The target is an ERCC4 domain-containing protein from Eggerthellaceae.

Target sequence: MALTIIEDTRQQAGKHEAKREWWEREGVAVVRSKLAFGDYALPPAASVDTKMSIAELAMDIDQQHERFRAECAGARDAGCRLVILVENDDGVRDLAGLAAWRESDGQFAARKRAVRRLDGSRLAKACMTMQRRYGVRFEFCAPGEAARRVVEILTEEGRHGRIDA

Starting minibinder sequence: MTKEEYRELLKELEDRLIKKFNISDFEKLKSDADLKKMFEYGMDVFDKRFKHLLYENFSEEKVKALIKWIIYNIAALLKR

Predicted starting complex, target first:
Amino acid sequence: MALTIIEDTRQQAGKHEAKREWWEREGVAVVRSKLAFGDYALPPAASVDTKMSIAELAMDIDQQHERFRAECAGARDAGCRLVILVENDDGVRDLAGLAAWRESDGQFAARKRAVRRLDGSRLAKACMTMQRRYGVRFEFCAPGEAARRVVEILTEEGRHGRIDA
Amino acid sequence: MTKEEYRELLKELEDRLIKKFNISDFEKLKSDADLKKMFEYGMDVFDKRFKHLLYENFSEEKVKALIKWIIYNIAALLKR
Repeated sequence: MALTIIEDTRQQAGKHEAKREWWEREGVAVVRSKLAFGDYALPPAASVDTKMSIAELAMDIDQQHERFRAECAGARDAGCRLVILVENDDGVRDLAGLAAWRESDGQFAARKRAVRRLDGSRLAKACMTMQRRYGVRFEFCAPGEAARRVVEILTEEGRHGRIDA
Repeated sequence: MTKEEYRELLKELEDRLIKKFNISDFEKLKSDADLKKMFEYGMDVFDKRFKHLLYENFSEEKVKALIKWIIYNIAALLKR
């Protein structure tokens, strides 16, 4: 069965090729259009915003707080379910895993201006607060799973008996 | 729904809603009267130009939700 999803035009064409290749192989068509909420959408019901790492999630929560909150609030007001899909190579699979997550020496060093390690417990608590306030959901996956998870998340609204990861 | 059908649906509805109402003020979307006018126009455009998609791709309820989504998406994108 053919499926068409929307990819936000701010997703750089050369940066997300693995997802596009997976979608092409699976018969998922992609239309590029401007999205107010998320990086990928299947209107009217759902949008997915991907983060390429736990550090990127932390930047949204800590440093781009107002913009991130506005996106979540806008999606709620529009009746659009927004899921934040956090790709990671750390084995984090849910908020409990995030709460126990420790930033590695290499990850910390890669954040060249950072003076403190990221605190997984604080990040998880912030995520839970945002879920309660805006109805947004945080999900986690390995980077190789992301293309599949985007489609599964976007299509769950039209199906009873949702697949829980 | 094909890729081309999706793109034309979004483009046509967005362009017409923007032209008719100049949707750029989030406070306008909070006014029941203004939101109702925008919604009714969007439904009229769909009914006149895209009704053939209704039975194959969308329930009537999903079309209503889509029009609301488009209005909020436009307003959020145009707001600075």

All structures and all effects on binding described here are computed, not measured.

Round 1 makes N73L, and the variant's predicted engagement with the target fades sharply. In the parent sequence, Asn73 on binder helix 4 hydrogen-bonds to the backbone of target Lys34 and Ala36. Leucine is similar in size, but its side chain cannot make these bonds, which probably explains why the variant has no reliable placement on the target. Asn73 stays.

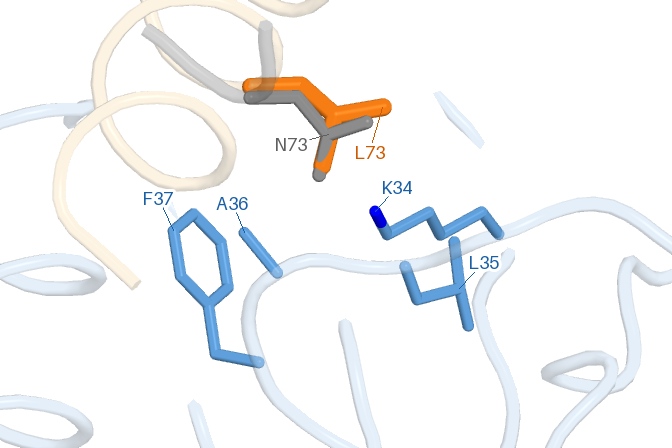
N73L is shown with the old side chain in gray, the new one in orange, and target Lys34, Leu35, Ala36 and Phe37 in blue. Only one of the repeated predictions is pictured each time, with dashes for its possible hydrogen bonds; the text goes by what most predictions agree on, which may be fewer bonds.

If the binder undergoes E14V, as in round 2, its complex is expected to form far less readily. Glu14 on binder helix 1 only grazes target Ser33, so the contacts do not explain why the bound arrangement becomes uncertain. Valine's poor fit to helices is one possible cause. The mutation is dropped.

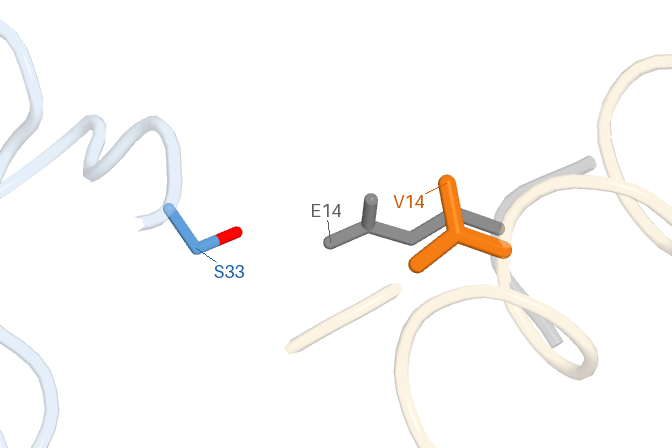
E14V is overlaid on the parent's pose beside target Ser33.

Round 3 tests K68L+A76T+L77F, and the computed verdict is strongly destabilizing for binding. On the parent's helix 4, Lys68 brushes target Asp77 and Ala78, Ala76 rests against target Phe37, and Leu77 lies along target Lys34, Leu35 and Ala36. The variant yields no dependable complex and is discarded. Larger side chains at 76 and 77 may crowd this surface, but no single mutation can be blamed.

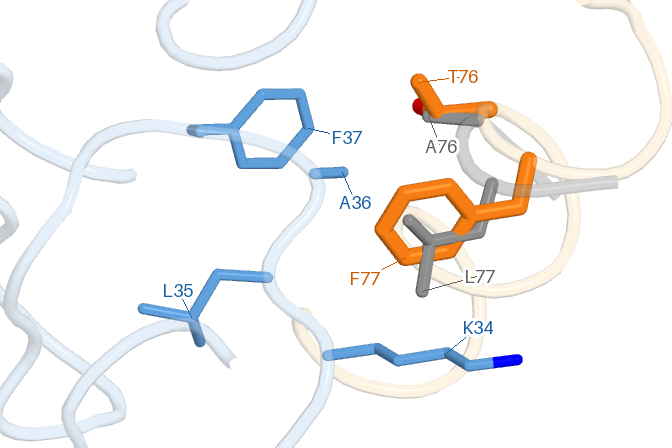
A76T+L77F is overlaid on the parent's pose with target Lys34 through Phe37.

In round 4, Y6K renders the binder much less potent in its predicted binding. Tyr6 on binder helix 1 leans on target Thr4, whereas the lysine variant cannot be placed with confidence. A flexible, charged chain is probably a poor substitute for the ring's broad packing surface, and Tyr6 is kept.

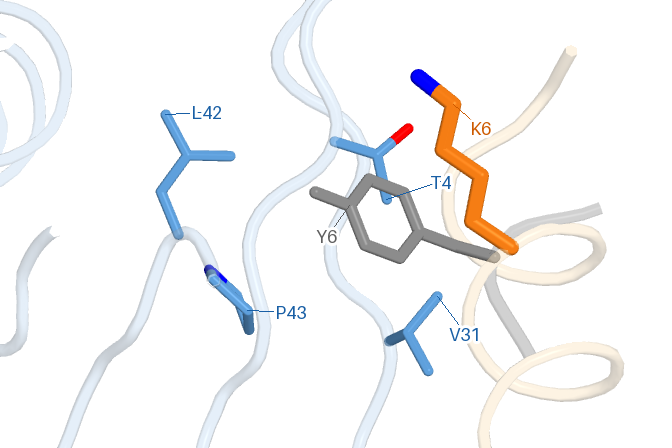
Y6K is superimposed on the parent's pose near target Thr4, Val31, Leu42 and Pro43.

Round 5 introduces K3Q+E14A+K62E, and modelled engagement falls steeply. In the parent, Lys3 on helix 1 touches target Val30 and Val31 and hydrogen-bonds to the Val30 backbone. Binder Glu14 skims target Ser33, and Lys62 on helix 4 meets target Pro44. With no trustworthy structure for the variant, the charge reversal at 62 cannot be separated from the other changes. None is retained.

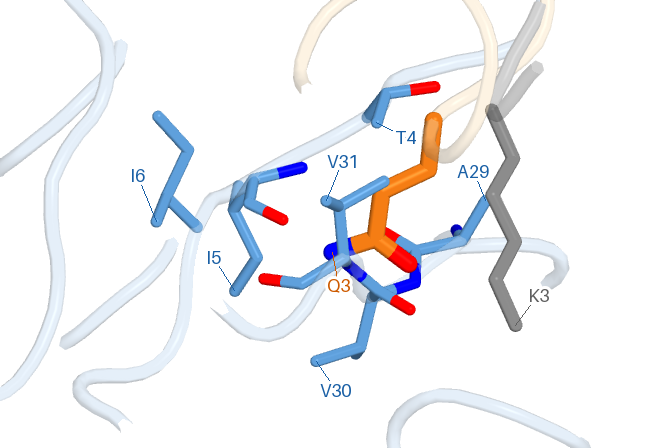
K3Q is overlaid on the parent's pose among target residues including Ala29, Val30 and Val31.

With K62I in round 6, the complex is predicted to form much less readily. Binder Lys62 contacts target Pro44, which might seem a suitable partner for isoleucine, yet no convincing binding mode emerges. This single mutation suggests that lysine's reach or positive charge matters here. The parent sequence is unchanged.

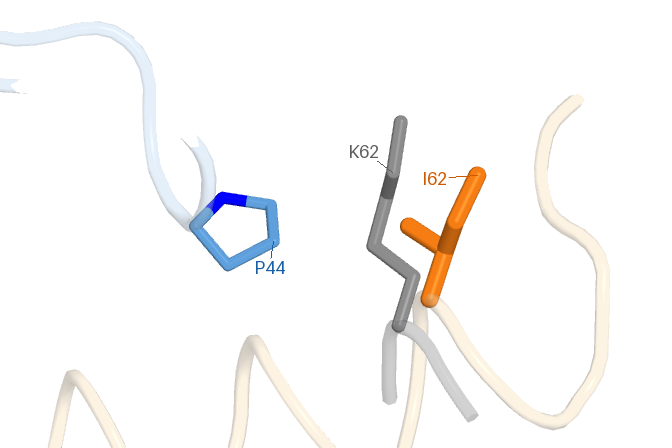
K62I is shown beside target Pro44.

The mutation in round 7 is A76N, and the prediction is stabilizing for binding. Binder residue 76 sits against target Phe37 both before and after. Asparagine may fill the space beside the ring more fully while its amide tolerates water, although no new partner appears to confirm a reason. A76N enters the parent sequence.

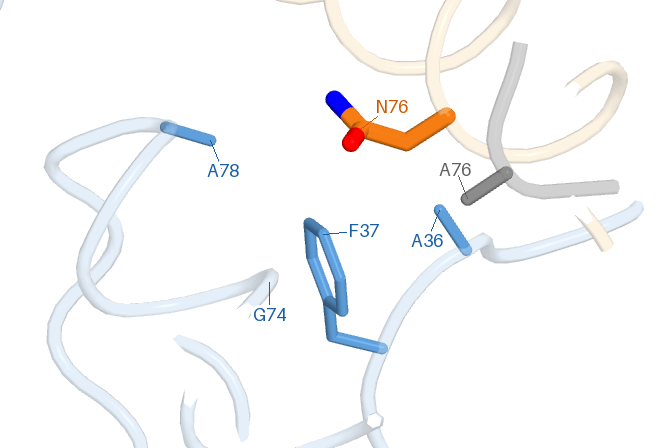
A76N is shown with target Ala36, Phe37, Gly74 and Ala78.

In round 8, A65S+K68A+L77F is expected to leave the binder far less potent at binding. On the parent's helix 4, Ala65 touches target Pro44, Lys68 has no lasting partner, and Leu77 meets target Lys34 and Ala36. The variant finds no well-defined position and is set aside. L77F also appears in round 3, making its bulky ring a suspect, though neither round isolates it.

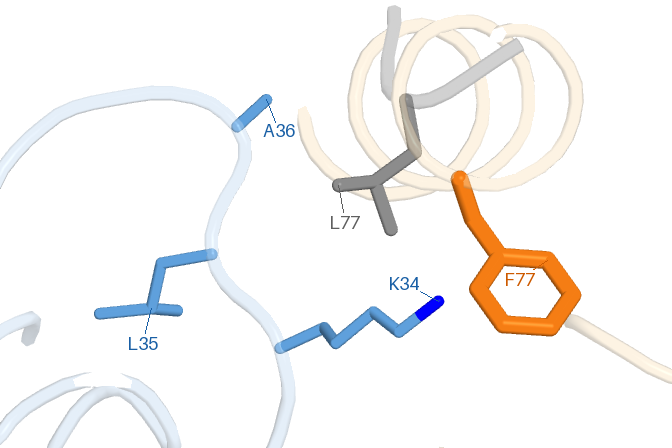
L77F is shown against target Lys34, Leu35 and Ala36.

Round 9 brings S31D+F58Y+R80Q, and predicted engagement intensifies. All three lie in binder loops, and positions 31 and 58 make no persistent target contact before or after. Binder Arg80 hydrogen-bonds to the backbone of target Ala36, while Gln80 bonds to target Arg10. A neutral amide plausibly suits that positive neighbor better, but the other mutations may contribute. All three are carried forward.

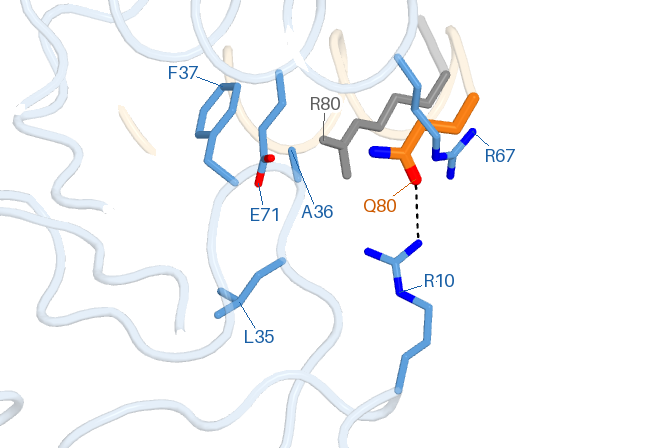
R80Q is shown among target residues including Arg10, Ala36 and Glu71.

When the binder undergoes K3P+L13I+Y55G in round 10, the modelled complex forms more readily. Pro3 keeps the contact with target Ala29 but gives up those Lys3 makes with target Val30 and Val31, including the backbone hydrogen bond. Binder positions 13, in helix 1, and 55, in a loop, have no steady partner in either form.

Elsewhere, binder Phe46 and Leu54 now meet target Ile163, and binder Lys62 reaches target Gly161. The mutations may together help the binder accommodate the target's C-terminal tail, a reminder to look beyond the mutated sites. This variant becomes the parent sequence.

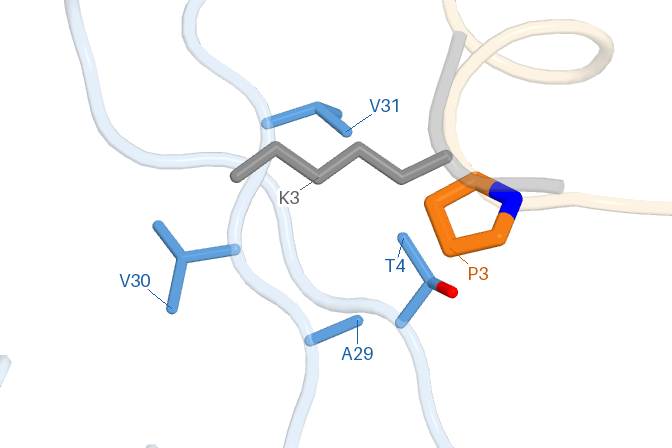
K3P is shown with target Thr4, Ala29, Val30 and Val31.

Round 11 tests W69L, with a computed verdict of severely destabilizing for binding. Trp69 on binder helix 4 spans target Leu35, Phe37, Pro43, Pro44 and Cys80. Leucine is also hydrophobic but is probably too small to cover this wide nonpolar patch, and the variant cannot be reliably positioned. Trp69 remains.

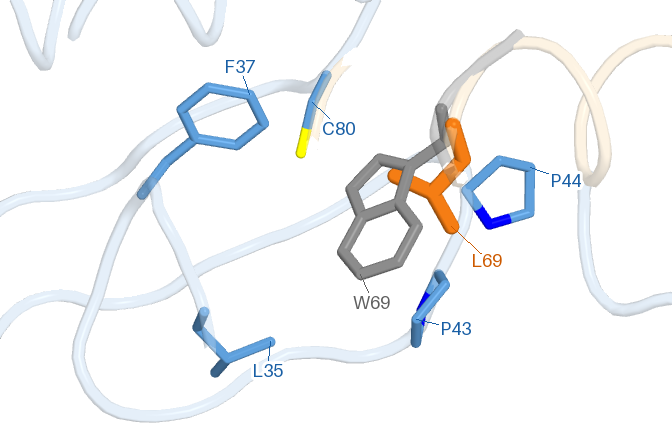
W69L is overlaid on the parent's pose with target Leu35, Phe37, Pro43, Pro44 and Cys80.

In round 12, P3L+K68E+L77I makes the binder far less potent in its predicted binding. In the parent, Pro3 touches target Ala29, Lys68 touches target Ala78, and Leu77 covers target Lys34 through Ala36. The variant's contacts are unresolved. Glu68 might repel target Asp77, or isoleucine's branching might fit poorly, but the effects are entangled. The set is rejected.

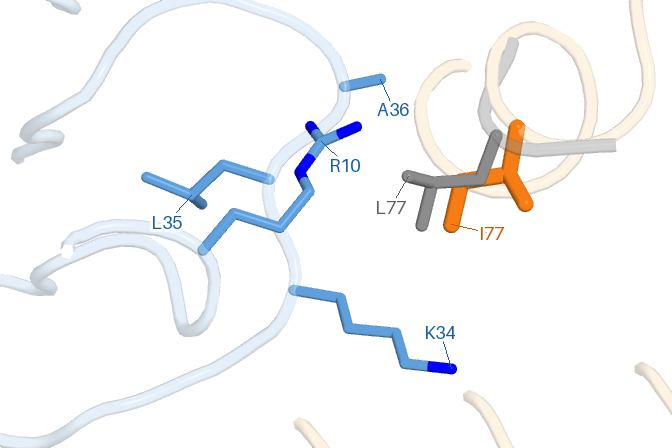
L77I is superimposed on the parent's pose near target Arg10, Lys34, Leu35 and Ala36.

Round 13 makes Q80F, and engagement is predicted to remain about steady. Binder Gln80 here hydrogen-bonds to target Arg10 and the Ala36 backbone, whereas Phe80 settles against target Ala70. New nonpolar contact may roughly repay the lost bonds. Without a clear gain, the parent sequence keeps Gln80.

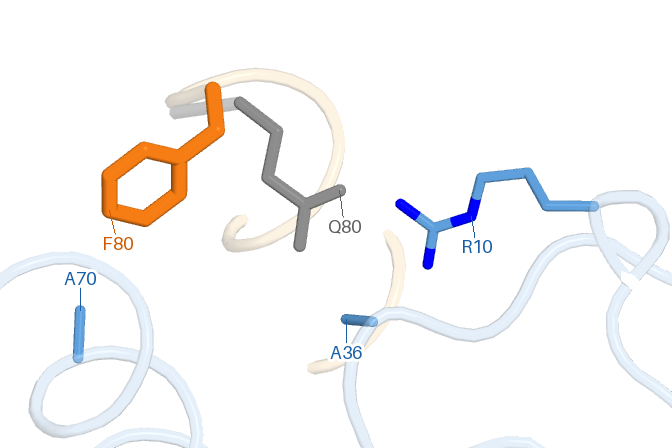
Q80F is shown with target Arg10, Ala36 and Ala70.

After L66F+L77M+Q80K in round 14, the complex is expected to form about as readily as before. On binder helix 4, Phe66 retains contact with target Pro43 and Ile163, and Met77 with target Lys34 through Ala36. Lys80 loses glutamine's hydrogen bonds and puts a positive charge near target Arg10.

Binder Leu10 also leaves target Ile6, and binder Lys62 loses a bond to the backbone of target Arg162. The contacts do not reveal what offsets these apparent costs. The parent sequence stands.

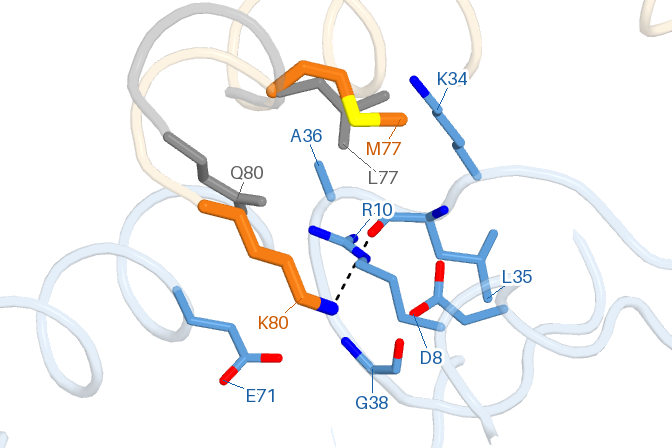
L77M+Q80K is shown among target residues including Arg10, Lys34, Leu35 and Ala36.

The mutation in round 15 is R7Q, which is computed to be roughly neutral for binding. On binder helix 1, Gln7 preserves arginine's contact with target Val31 and adds a hydrogen bond to the backbone of target Arg32. Meanwhile, binder Lys68 and Leu77 lose touch with target Ala78 and Leu35, respectively, perhaps cancelling the benefit. R7Q is not adopted.

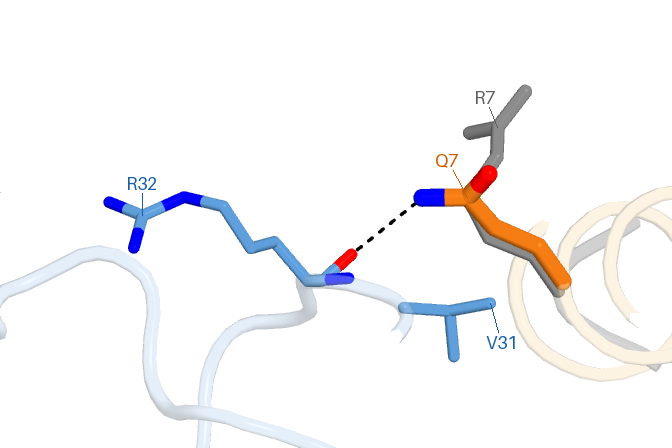
R7Q is shown beside target Val31 and Arg32.

In round 16, R7L renders the binder more potent in its predicted binding. Like arginine and glutamine before it, binder Leu7 lies against target Val31. Of the three, only leucine is wholly nonpolar, so it probably makes a better match for the same hydrophobic partner. R7L joins the parent sequence.

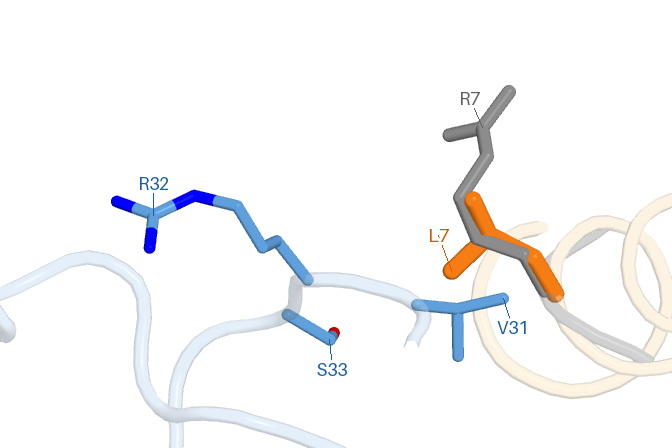
R7L is shown beside target Val31, Arg32 and Ser33.

Round 17 introduces L10V+K62E+N76R, and modelled engagement weakens greatly. In the parent, Leu10 contacts target Ile6 and Asn76 contacts target Phe37. Binder Lys62 lies against target Gly161 and Ile163 and hydrogen-bonds to the backbone of target Arg162 and Ala165. Glutamate cannot donate bonds as lysine does, valine has less reach, and arginine may crowd the ring. Any of these could explain the lack of a credible complex, and none is kept.

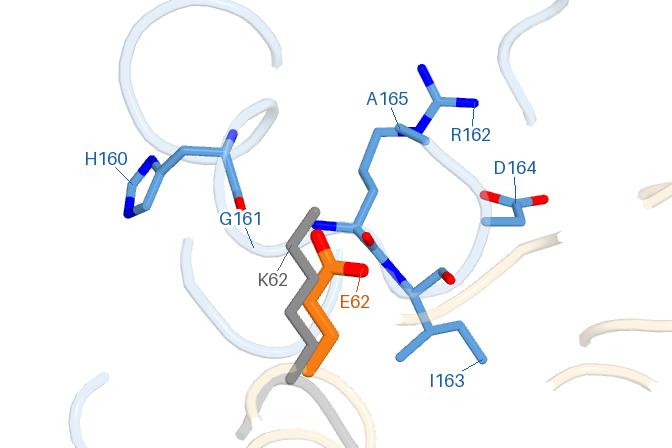
K62E is overlaid on the parent's pose with target His160 through Ala165.

The best design is the one from round 16, which carries K3P+R7L+L13I+S31D+Y55G+F58Y+A76N+R80Q. It is predicted to bind far better than the starting design, and its interface is modelled with confidence.

Final sequence: MTPEEYLELLKEIEDRLIKKFNISDFEKLKDDADLKKMFEYGMDVFDKRFKHLLGENYSEEKVKALIKWIIYNIANLLKQ

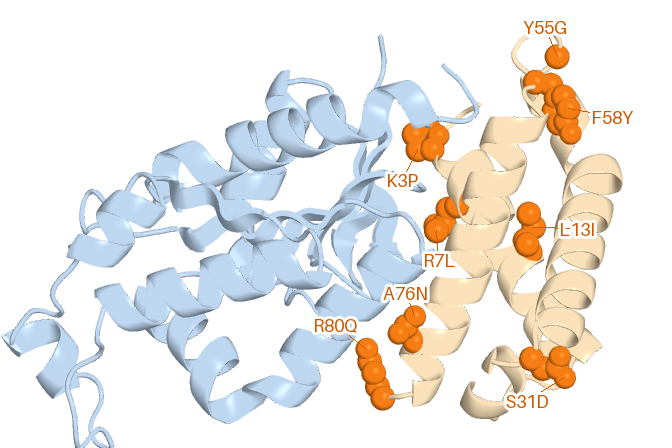
The whole final complex is shown with the target in pale blue, the binder in pale orange, and side chains that differ from the start as orange spheres.

Against this target, the predictions favor an interface built around binder helix 4. They call for a large aromatic, Trp69, over the target's nonpolar patch around Phe37 and Pro43, and an amide, Asn73, for the backbone of target Lys34 and Ala36. They also favor the long, positive Lys62, which meets the target's tail alongside Phe46 and Leu54 of binder helix 3. Asparagine is preferred to alanine at binder position 76. On helix 1, the favored design places Tyr6 and Leu10 against target Ile6 and the nonpolar Leu7 against target Val31, and it retains Glu14. Binder position 80 is more permissive, with glutamine and phenylalanine faring alike.

The predictions argue against aliphatic replacements for binder Glu14, Lys62, Trp69 or Asn73, and against lysine at position 6. At binder position 77, leucine is retained and methionine appears tolerated, while phenylalanine and isoleucine deserve caution, though that evidence comes only from combined mutations.